# Fitting a nanobody to a recombinase family protein

The surface this nanobody covers on its target, a recombinase family protein, is made of a short strand, neighbouring helices and the loops around them. It offers backbone groups for hydrogen bonding and a mix of charged and nonpolar side chains.

Target sequence: MQGKRTAVYCRVDRGGNSEMRRDALEMQKRKLERYAAEKGLPITGYYEDDGFPGQDLNRPGLTRLLNDYHAGVFEQVLVMNRSRLYRGSRWNEPQWPFQVCSVKQLEHDLVR

Starting nanobody: EVQLVESGGGVVQPGRSLRLSCAASGFTLSDYFMHWVRQAPGKGLEWIGNINFGGIAAYNPSLKSLVTISRDDSTNTLYLQMNSLRAEDTAIYYCARNDGSLGGIGYWGKGTLVTVSS

Backbone model:
Amino acid sequence: MQGKRTAVYCRVDRGGNSEMRRDALEMQKRKLERYAAEKGLPITGYYEDDGFPGQDLNRPGLTRLLNDYHAGVFEQVLVMNRSRLYRGSRWNEPQWPFQVCSVKQLEHDLVR
Amino acid sequence: EVQLVESGGGVVQPGRSLRLSCAASGFTLSDYFMHWVRQAPGKGLEWIGNINFGGIAAYNPSLKSLVTISRDDSTNTLYLQMNSLRAEDTAIYYCARNDGSLGGIGYWGKGTLVTVSS
């Protein structure tokens, strides 16, 4: 599907102070925007979680991401790496309803 | 403070066109992603499209040929043009704004009912 509507999702855990976390989120966002522009991916939503561990699925940004997906705002989620969405045992990782594009994994992924 | 008021709904015959308006107050439209979303009776929310900071619209592919989203920054008003209306387009139509702190849709108008009926 050409130009799949794309949500950008960023997350940092509780590490560091609030300014350091905000800087890290902004860095993720800028890298993802650059990647989306290079690949011609229209961004239709931005979502973030500041100060939440990746094992905690009860996070407000993720919740809104899921709700907006079900309303049809976007078709896929773009992240720096898959652990932004979930960090923990892979047996406990949710089956996401959307496609996940990971910048780090996509650089090595031949099925892009 | 943030207020979104939709208007232009009503009963229309199939095949007709309709333009909905959303008057925004408490913020500047061009600072946010703005959305149109609808909900038909007994159904879930269906995103119609949005318009970004630069005035570029994106649409639900199933509706793309039937709708146009535009914005008038001088009146702080968002528009939805709908063409060739069908009975299945009967719904409450909502104007919505992104939440600046969390992203995604965060503020909703009260909606305007469009009924497509002969």

Numbering runs sequentially along each chain, without an antibody scheme. Every structure and outcome here is a computed prediction, untested by experiment.

At the start, the binder's CDR3 loop forms a salt bridge from D99 to target R64, while the backbones of G104 and I105 hydrogen-bond to target Y46 and D68. F33 in CDR1 and N50 in CDR2 both meet target T44, and framework W47 rests against the target's loops. Each candidate carries swaps in the binder and is compared with the reference, the best design so far.

## Y59→T/G104→F

What happens when Y59→T shrinks a CDR2 side chain and G104→F adds a ring to CDR3? The result is a large predicted loss. Y59 only grazes target R5 in the reference, whereas G104 bonds backbone to backbone with target Y46. The candidate cannot be placed reliably, perhaps because so close an approach leaves no room for a ring.

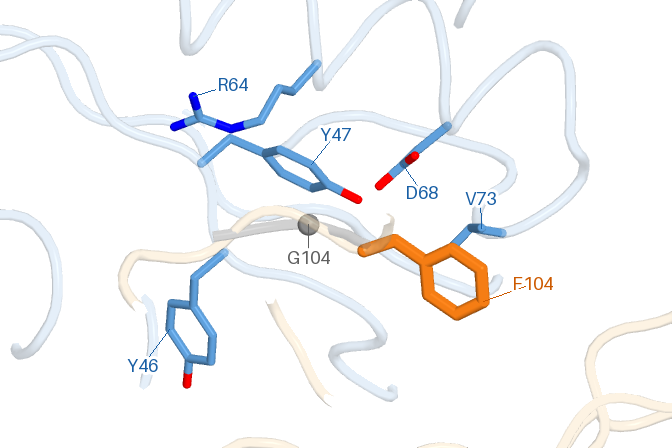
G104→F near target Y46, Y47 and D68, with the old side chain gray, the new one orange and target residues blue. Here and below, any dashes link polar atoms that lie close in one sampled model; a bond that most other predictions lack is treated as absent in the text.

## Y59→Q/G103→W

How does Y59→Q fare alongside G103→W? The pair is expected to reduce affinity sharply. Light contacts from Y59 to target R5, and from G103 to target Y46 and Y47, give way to an uncertain pose. Tryptophan may crowd the strand, though position 59 could share the blame.

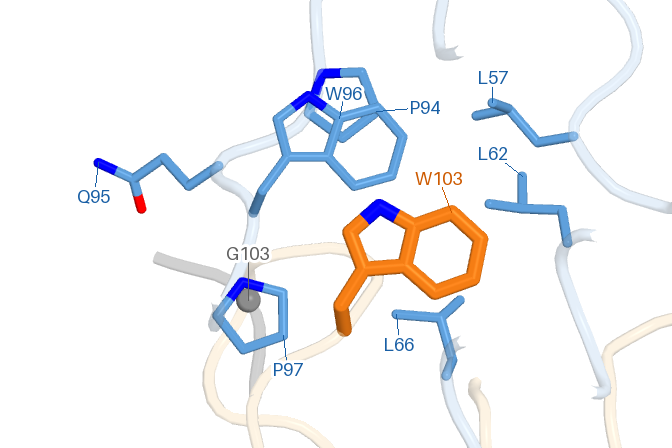
G103→W with target L62, L66 and W96, the old binder overlaid on the new pose.

## N50→S/G103→E

And what of two polar swaps, N50→S/G103→E? They are predicted to destabilize the complex greatly. N50 normally hydrogen-bonds to the backbone of target T44, and the candidate has no dependable pose. Serine may be too short for that bond, while glutamate may restrict a bend that glycine allows.

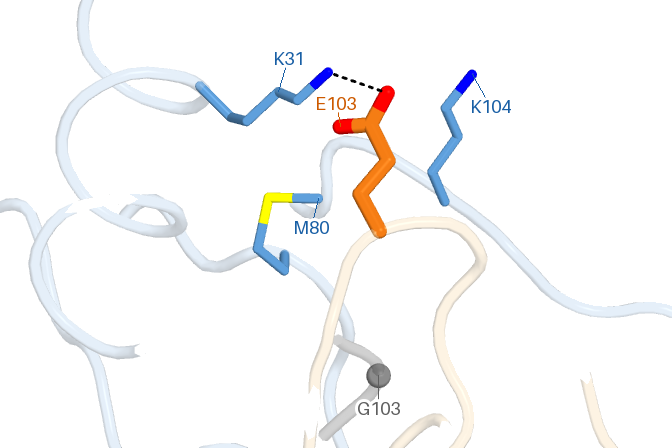
G103→E with target K31, M80 and K104, the old binder overlaid on the new pose.

## F53→K/A58→N

What comes of making CDR2 more polar with F53→K/A58→N? This is a predicted gain, and the candidate becomes the reference. Where alanine only brushes target T44, N58 settles against it. Neither residue at binder position 53 holds a steady contact, so the longer reach at 58 is a plausible cause, although the two swaps are not separated.

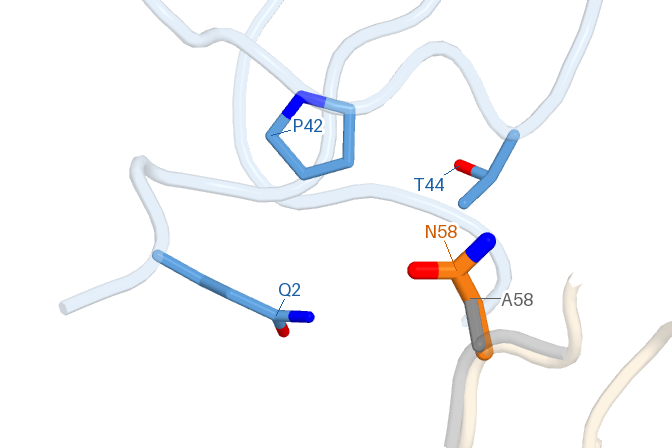
A58→N beside target Q2, P42 and T44.

## F33→L/N58→H/L102→Y

Suppose all three CDRs change, through F33→L/N58→H/L102→Y: which way does the balance tip? The combination is expected to enhance affinity, and all three swaps enter the reference. The ring of H58 keeps the contact with target T44 and extends it to P42.

Elsewhere, packing shrinks. F33 lies against target T44 and Y46, but L33 merely skims T44 and G45. Y102 retains leucine's backbone bond to target E48 and its contact with P60, yet gives up packing against R64. Histidine's broader face may outweigh these losses, but it cannot be credited alone.

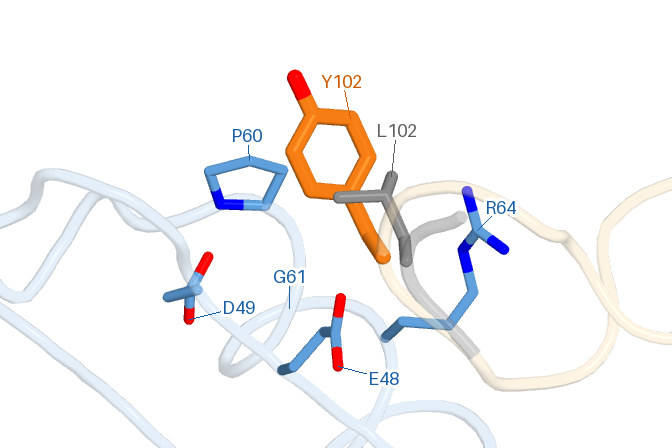
L102→Y among target E48, P60, G61 and R64.

## H58→N/Y102→T

Does it matter if H58→N/Y102→T replaces both new rings? Predicted affinity is essentially unchanged, so the reference stays. N58 loses target P42. T102 adds contact with target G61 and a hydrogen bond to R64, while the backbone of binder G103 loses its own bond to that arginine. These changes may cancel, or each may count for little.

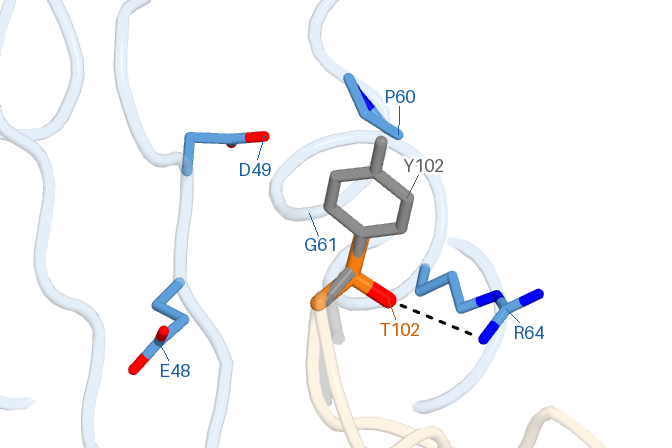
Y102→T among target E48, P60, G61 and R64.

## L29→I/L33→F

What does L29→I/L33→F do in CDR1? It brings neither a predicted gain nor a loss, and is not kept. Binder position 29 has no steady contact either way. F33 recovers its packing against target T44 and Y46, which shows that a fuller contact need not make a better design.

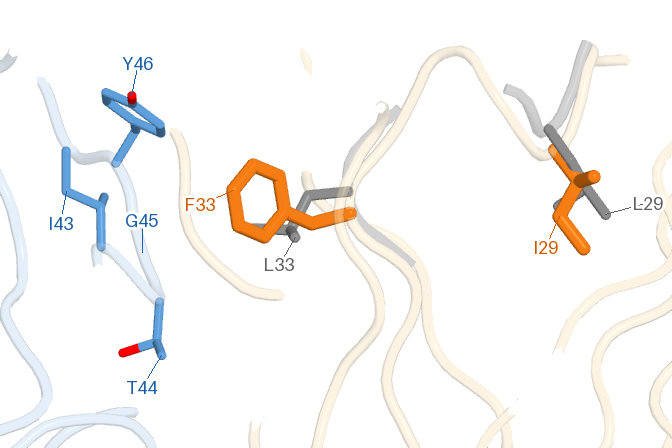
L33→F and L29→I, with target I43, T44, G45 and Y46.

## N50→L/D99→E/G104→Y

How does the interface respond to N50→L/D99→E/G104→Y? A steep loss is predicted. All three original residues make polar bonds, to target T44, R64 and Y46 respectively, and no trustworthy pose remains. Leucine's side chain cannot hydrogen-bond, glutamate holds its charge farther out, and tyrosine adds bulk. Any of these could be responsible.

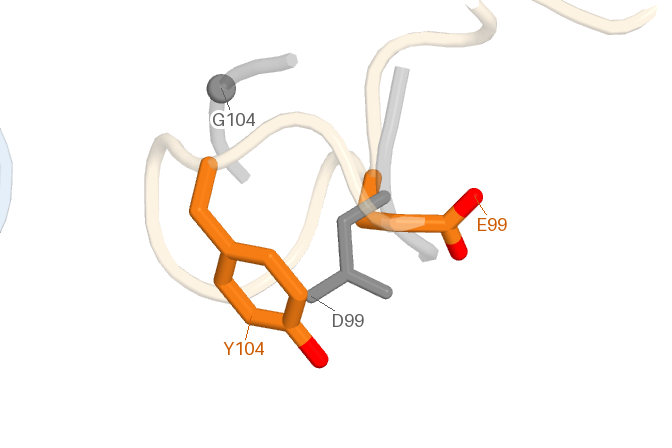
G104→Y and D99→E, the old binder overlaid on the new pose, with no target residue near enough to draw.

## G100→R/Y102→T

What if Y102→T is paired with G100→R? This candidate is predicted to stabilize the complex and takes over as the reference. T102 keeps the backbone bond to target E48 and nestles against G61 as well as P60, although binder G103 loses its bond to target R64. A compact side chain may suit this end of the helix.

R100 makes no steady contact, so contacts leave its role unexplained. Since T102 also appears in a neutral candidate, either arginine helps indirectly, perhaps by shaping the loop, or H58→N masks a benefit there.

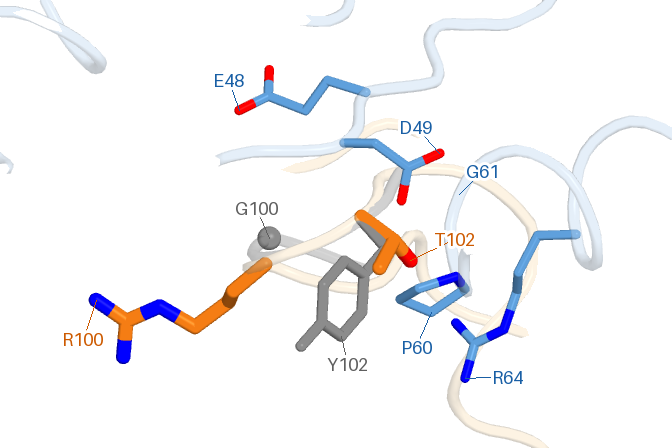
Y102→T and G100→R, with target E48, D49, P60 and G61.

## N50→S/S101→G

Where does trimming two side chains with N50→S/S101→G lead? Affinity is expected to fall substantially. S50 only brushes target T44, without the hydrogen bond, while binder position 101 still grazes target E48. Binder T102 also loses target G61, and new contacts from L33 to target T44 and G103 to target R64 do not compensate. The missing T44 bond is a likely cause, though glycine may also loosen CDR3.

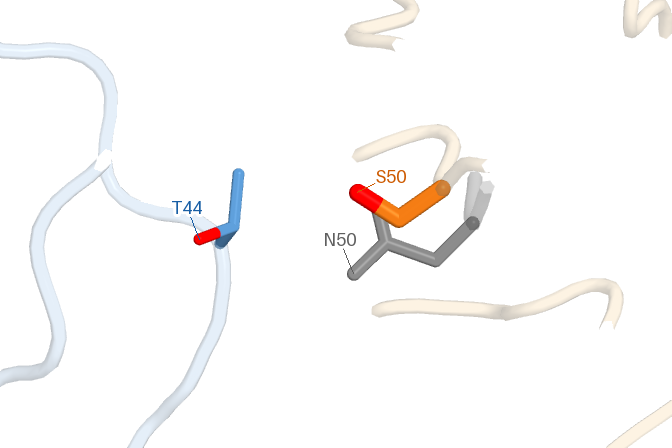
N50→S beside target T44.

## K53→F/H58→A/T102→L

What follows when K53→F/H58→A/T102→L restores three starting residues? The complex is predicted to be much less stable. F53 removes a positive charge near target K29 and rests on Y46, and binder G103 regains its bond to target R64, all of which looks favorable. However, A58 scarcely reaches target T44, and L102 loses target G61. Packing at those two positions may matter more than relieving the repulsion.

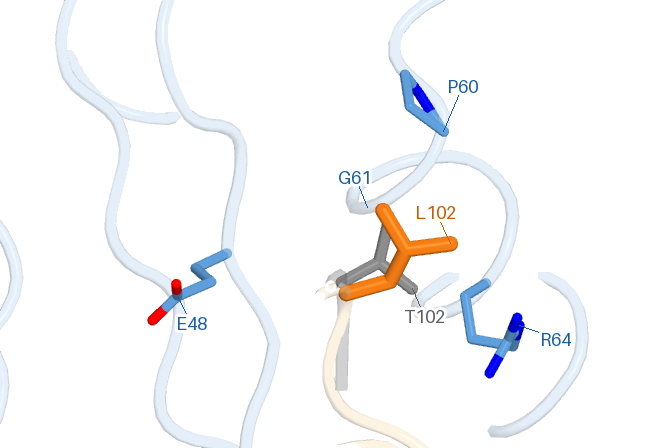
T102→L among target E48, P60, G61 and R64.

## D99→T/S101→D

What is the effect of moving a negative charge along CDR3 with D99→T/S101→D? It is a heavy predicted loss. The new pose is uncertain, but threonine cannot replace the salt bridge from D99 to target R64. S101 sits by target E48, so an aspartate there may also be repelled. The same net charge does not guarantee the same interface.

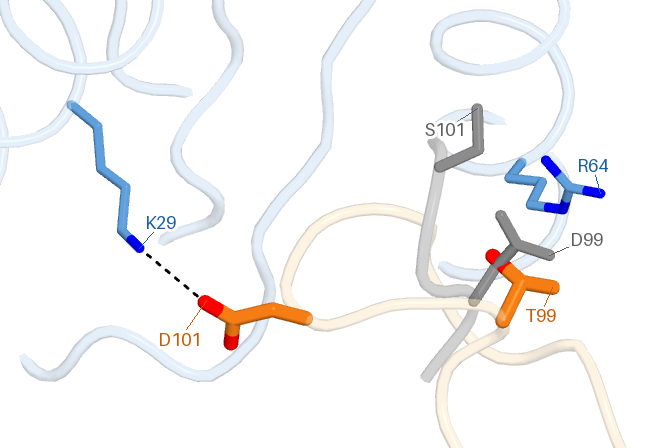
D99→T and S101→D, with target K29 and R64.

## D99→T/G104→S/I105→V

How about three modest changes in size, D99→T/G104→S/I105→V? Together they are expected to reduce affinity greatly. The reference uses these positions to hold target R64, Y46 and D68, and the candidate finds no convincing placement. Besides the lost charge, even serine may be too large at 104, and valine may cover target D68 less well.

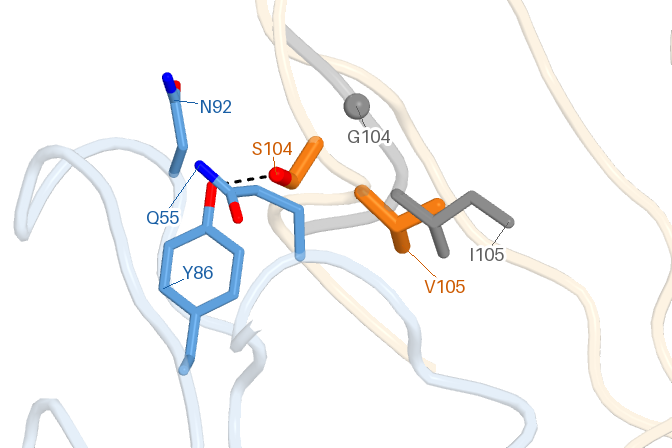
G104→S and I105→V with target Q55, Y86 and N92, the old binder overlaid on the new pose.

## D99→K/G103→L

What do a reversed charge and a new nonpolar side chain, D99→K/G103→L, bring? Strong destabilization is predicted. Lysine would face target R64 with a like charge, and leucine would need space where G103 skims target Y46, Y47 and R64. With the pose unreliable, both explanations remain inferences.

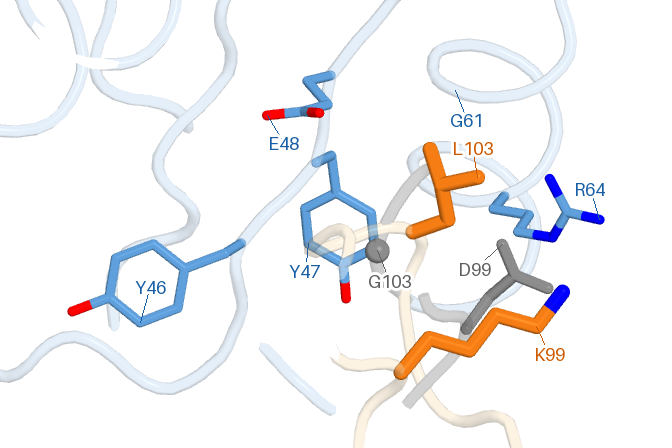
G103→L and D99→K, with target Y46, Y47, E48 and R64.

## G104→D/I105→Y

How do the adjacent swaps G104→D/I105→Y play out? They produce a large predicted loss. The original backbone bonds to target Y46 and D68 cannot be traced in so uncertain a pose. Aspartate may be repelled by target D68, and tyrosine may not fit where isoleucine lies against it.

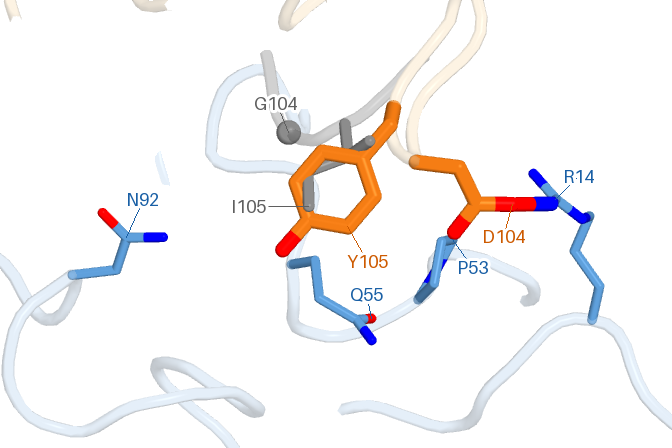
G104→D and I105→Y with target R14, P53, Q55 and N92, the old binder overlaid on the new pose.

## N98→I/G106→D

What about the flanks of CDR3, with N98→I/G106→D? These swaps are predicted to destabilize the complex severely. N98 only grazes target Y46, as G106 does target R64, so direct contacts hardly explain why the candidate lacks a credible pose. These residues may instead support the loop's shape.

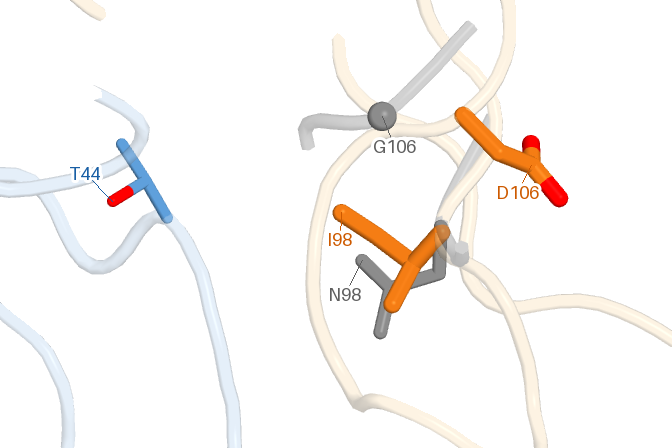
N98→I and G106→D with target T44, the old binder overlaid on the new pose.

## H58→A/R100→L

What changes when H58→A/R100→L makes two positions nonpolar? Expected affinity drops a long way. Histidine's packing against target T44 dwindles to a light touch, and L100 gains only a glancing contact with target E48. Both candidates that restore A58 fare poorly, which suggests that reach matters there, but losing arginine may contribute too.

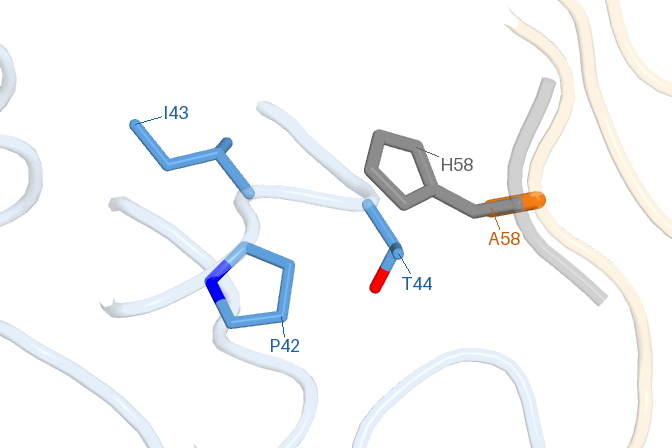
H58→A beside target P42, I43 and T44.

## D99→S/G104→R

How does a more positive CDR3, through D99→S/G104→R, compare? The predicted loss is large. Serine cannot form the salt bridge to target R64, and arginine puts a long side chain where glycine meets the backbone of target Y46. No reliable pose emerges to distinguish lost attraction from crowding.

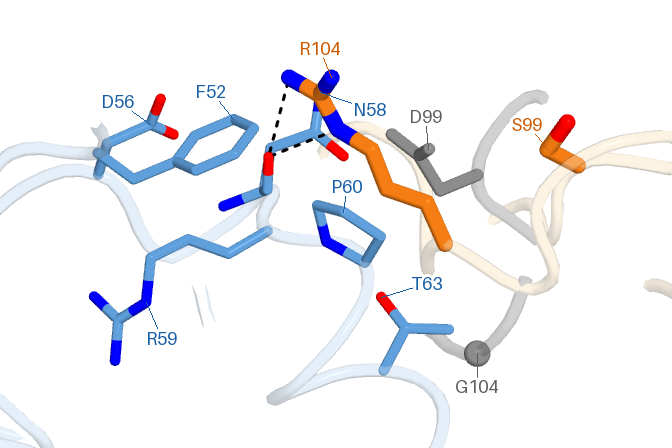
G104→R and D99→S with target F52, D56, R59 and P60, the old binder overlaid on the new pose.

## What this target wants from a binder

The best design is the G100→R/Y102→T candidate. Relative to the start it carries F33→L/F53→K/A58→H/G100→R/L102→T, a large predicted gain with a confidently modelled interface.

Final nanobody: EVQLVESGGGVVQPGRSLRLSCAASGFTLSDYLMHWVRQAPGKGLEWIGNINKGGIAHYNPSLKSLVTISRDDSTNTLYLQMNSLRAEDTAIYYCARNDRSTGGIGYWGKGTLVTVSS

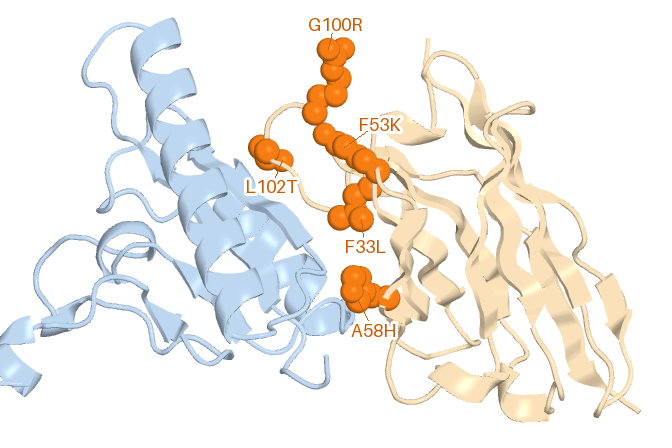
The whole final complex, with the target pale blue, the binder pale orange and side chains that differ from the start as orange spheres.

The predictions favor a CDR3 that lies close along the target's strand, with backbone bonds from T102 to target E48 and from G104 to target Y46. Aspartate at 99 pairs with target R64, and I105 rests on target D68. Position 102 keeps its backbone bond as leucine, tyrosine or threonine, but only threonine packs against both target P60 and G61.

In CDR2, they favor asparagine at 50 to bond with the backbone of target T44, and histidine or asparagine at 58 to pack against it. Framework W47, never varied, spreads its ring over target R5, T44 and A71 to V73. Binder position 33 appears to accept leucine or phenylalanine, while K53 and R100 accompany predicted gains without a demonstrated role of their own.

The predictions argue against removing D99, replacing N50, shrinking position 58 to alanine, or adding side chains at G103 and G104, and they suggest care at the flanks of CDR3. Because every candidate combines swaps, these preferences are best supported where the same pattern recurs with different partners.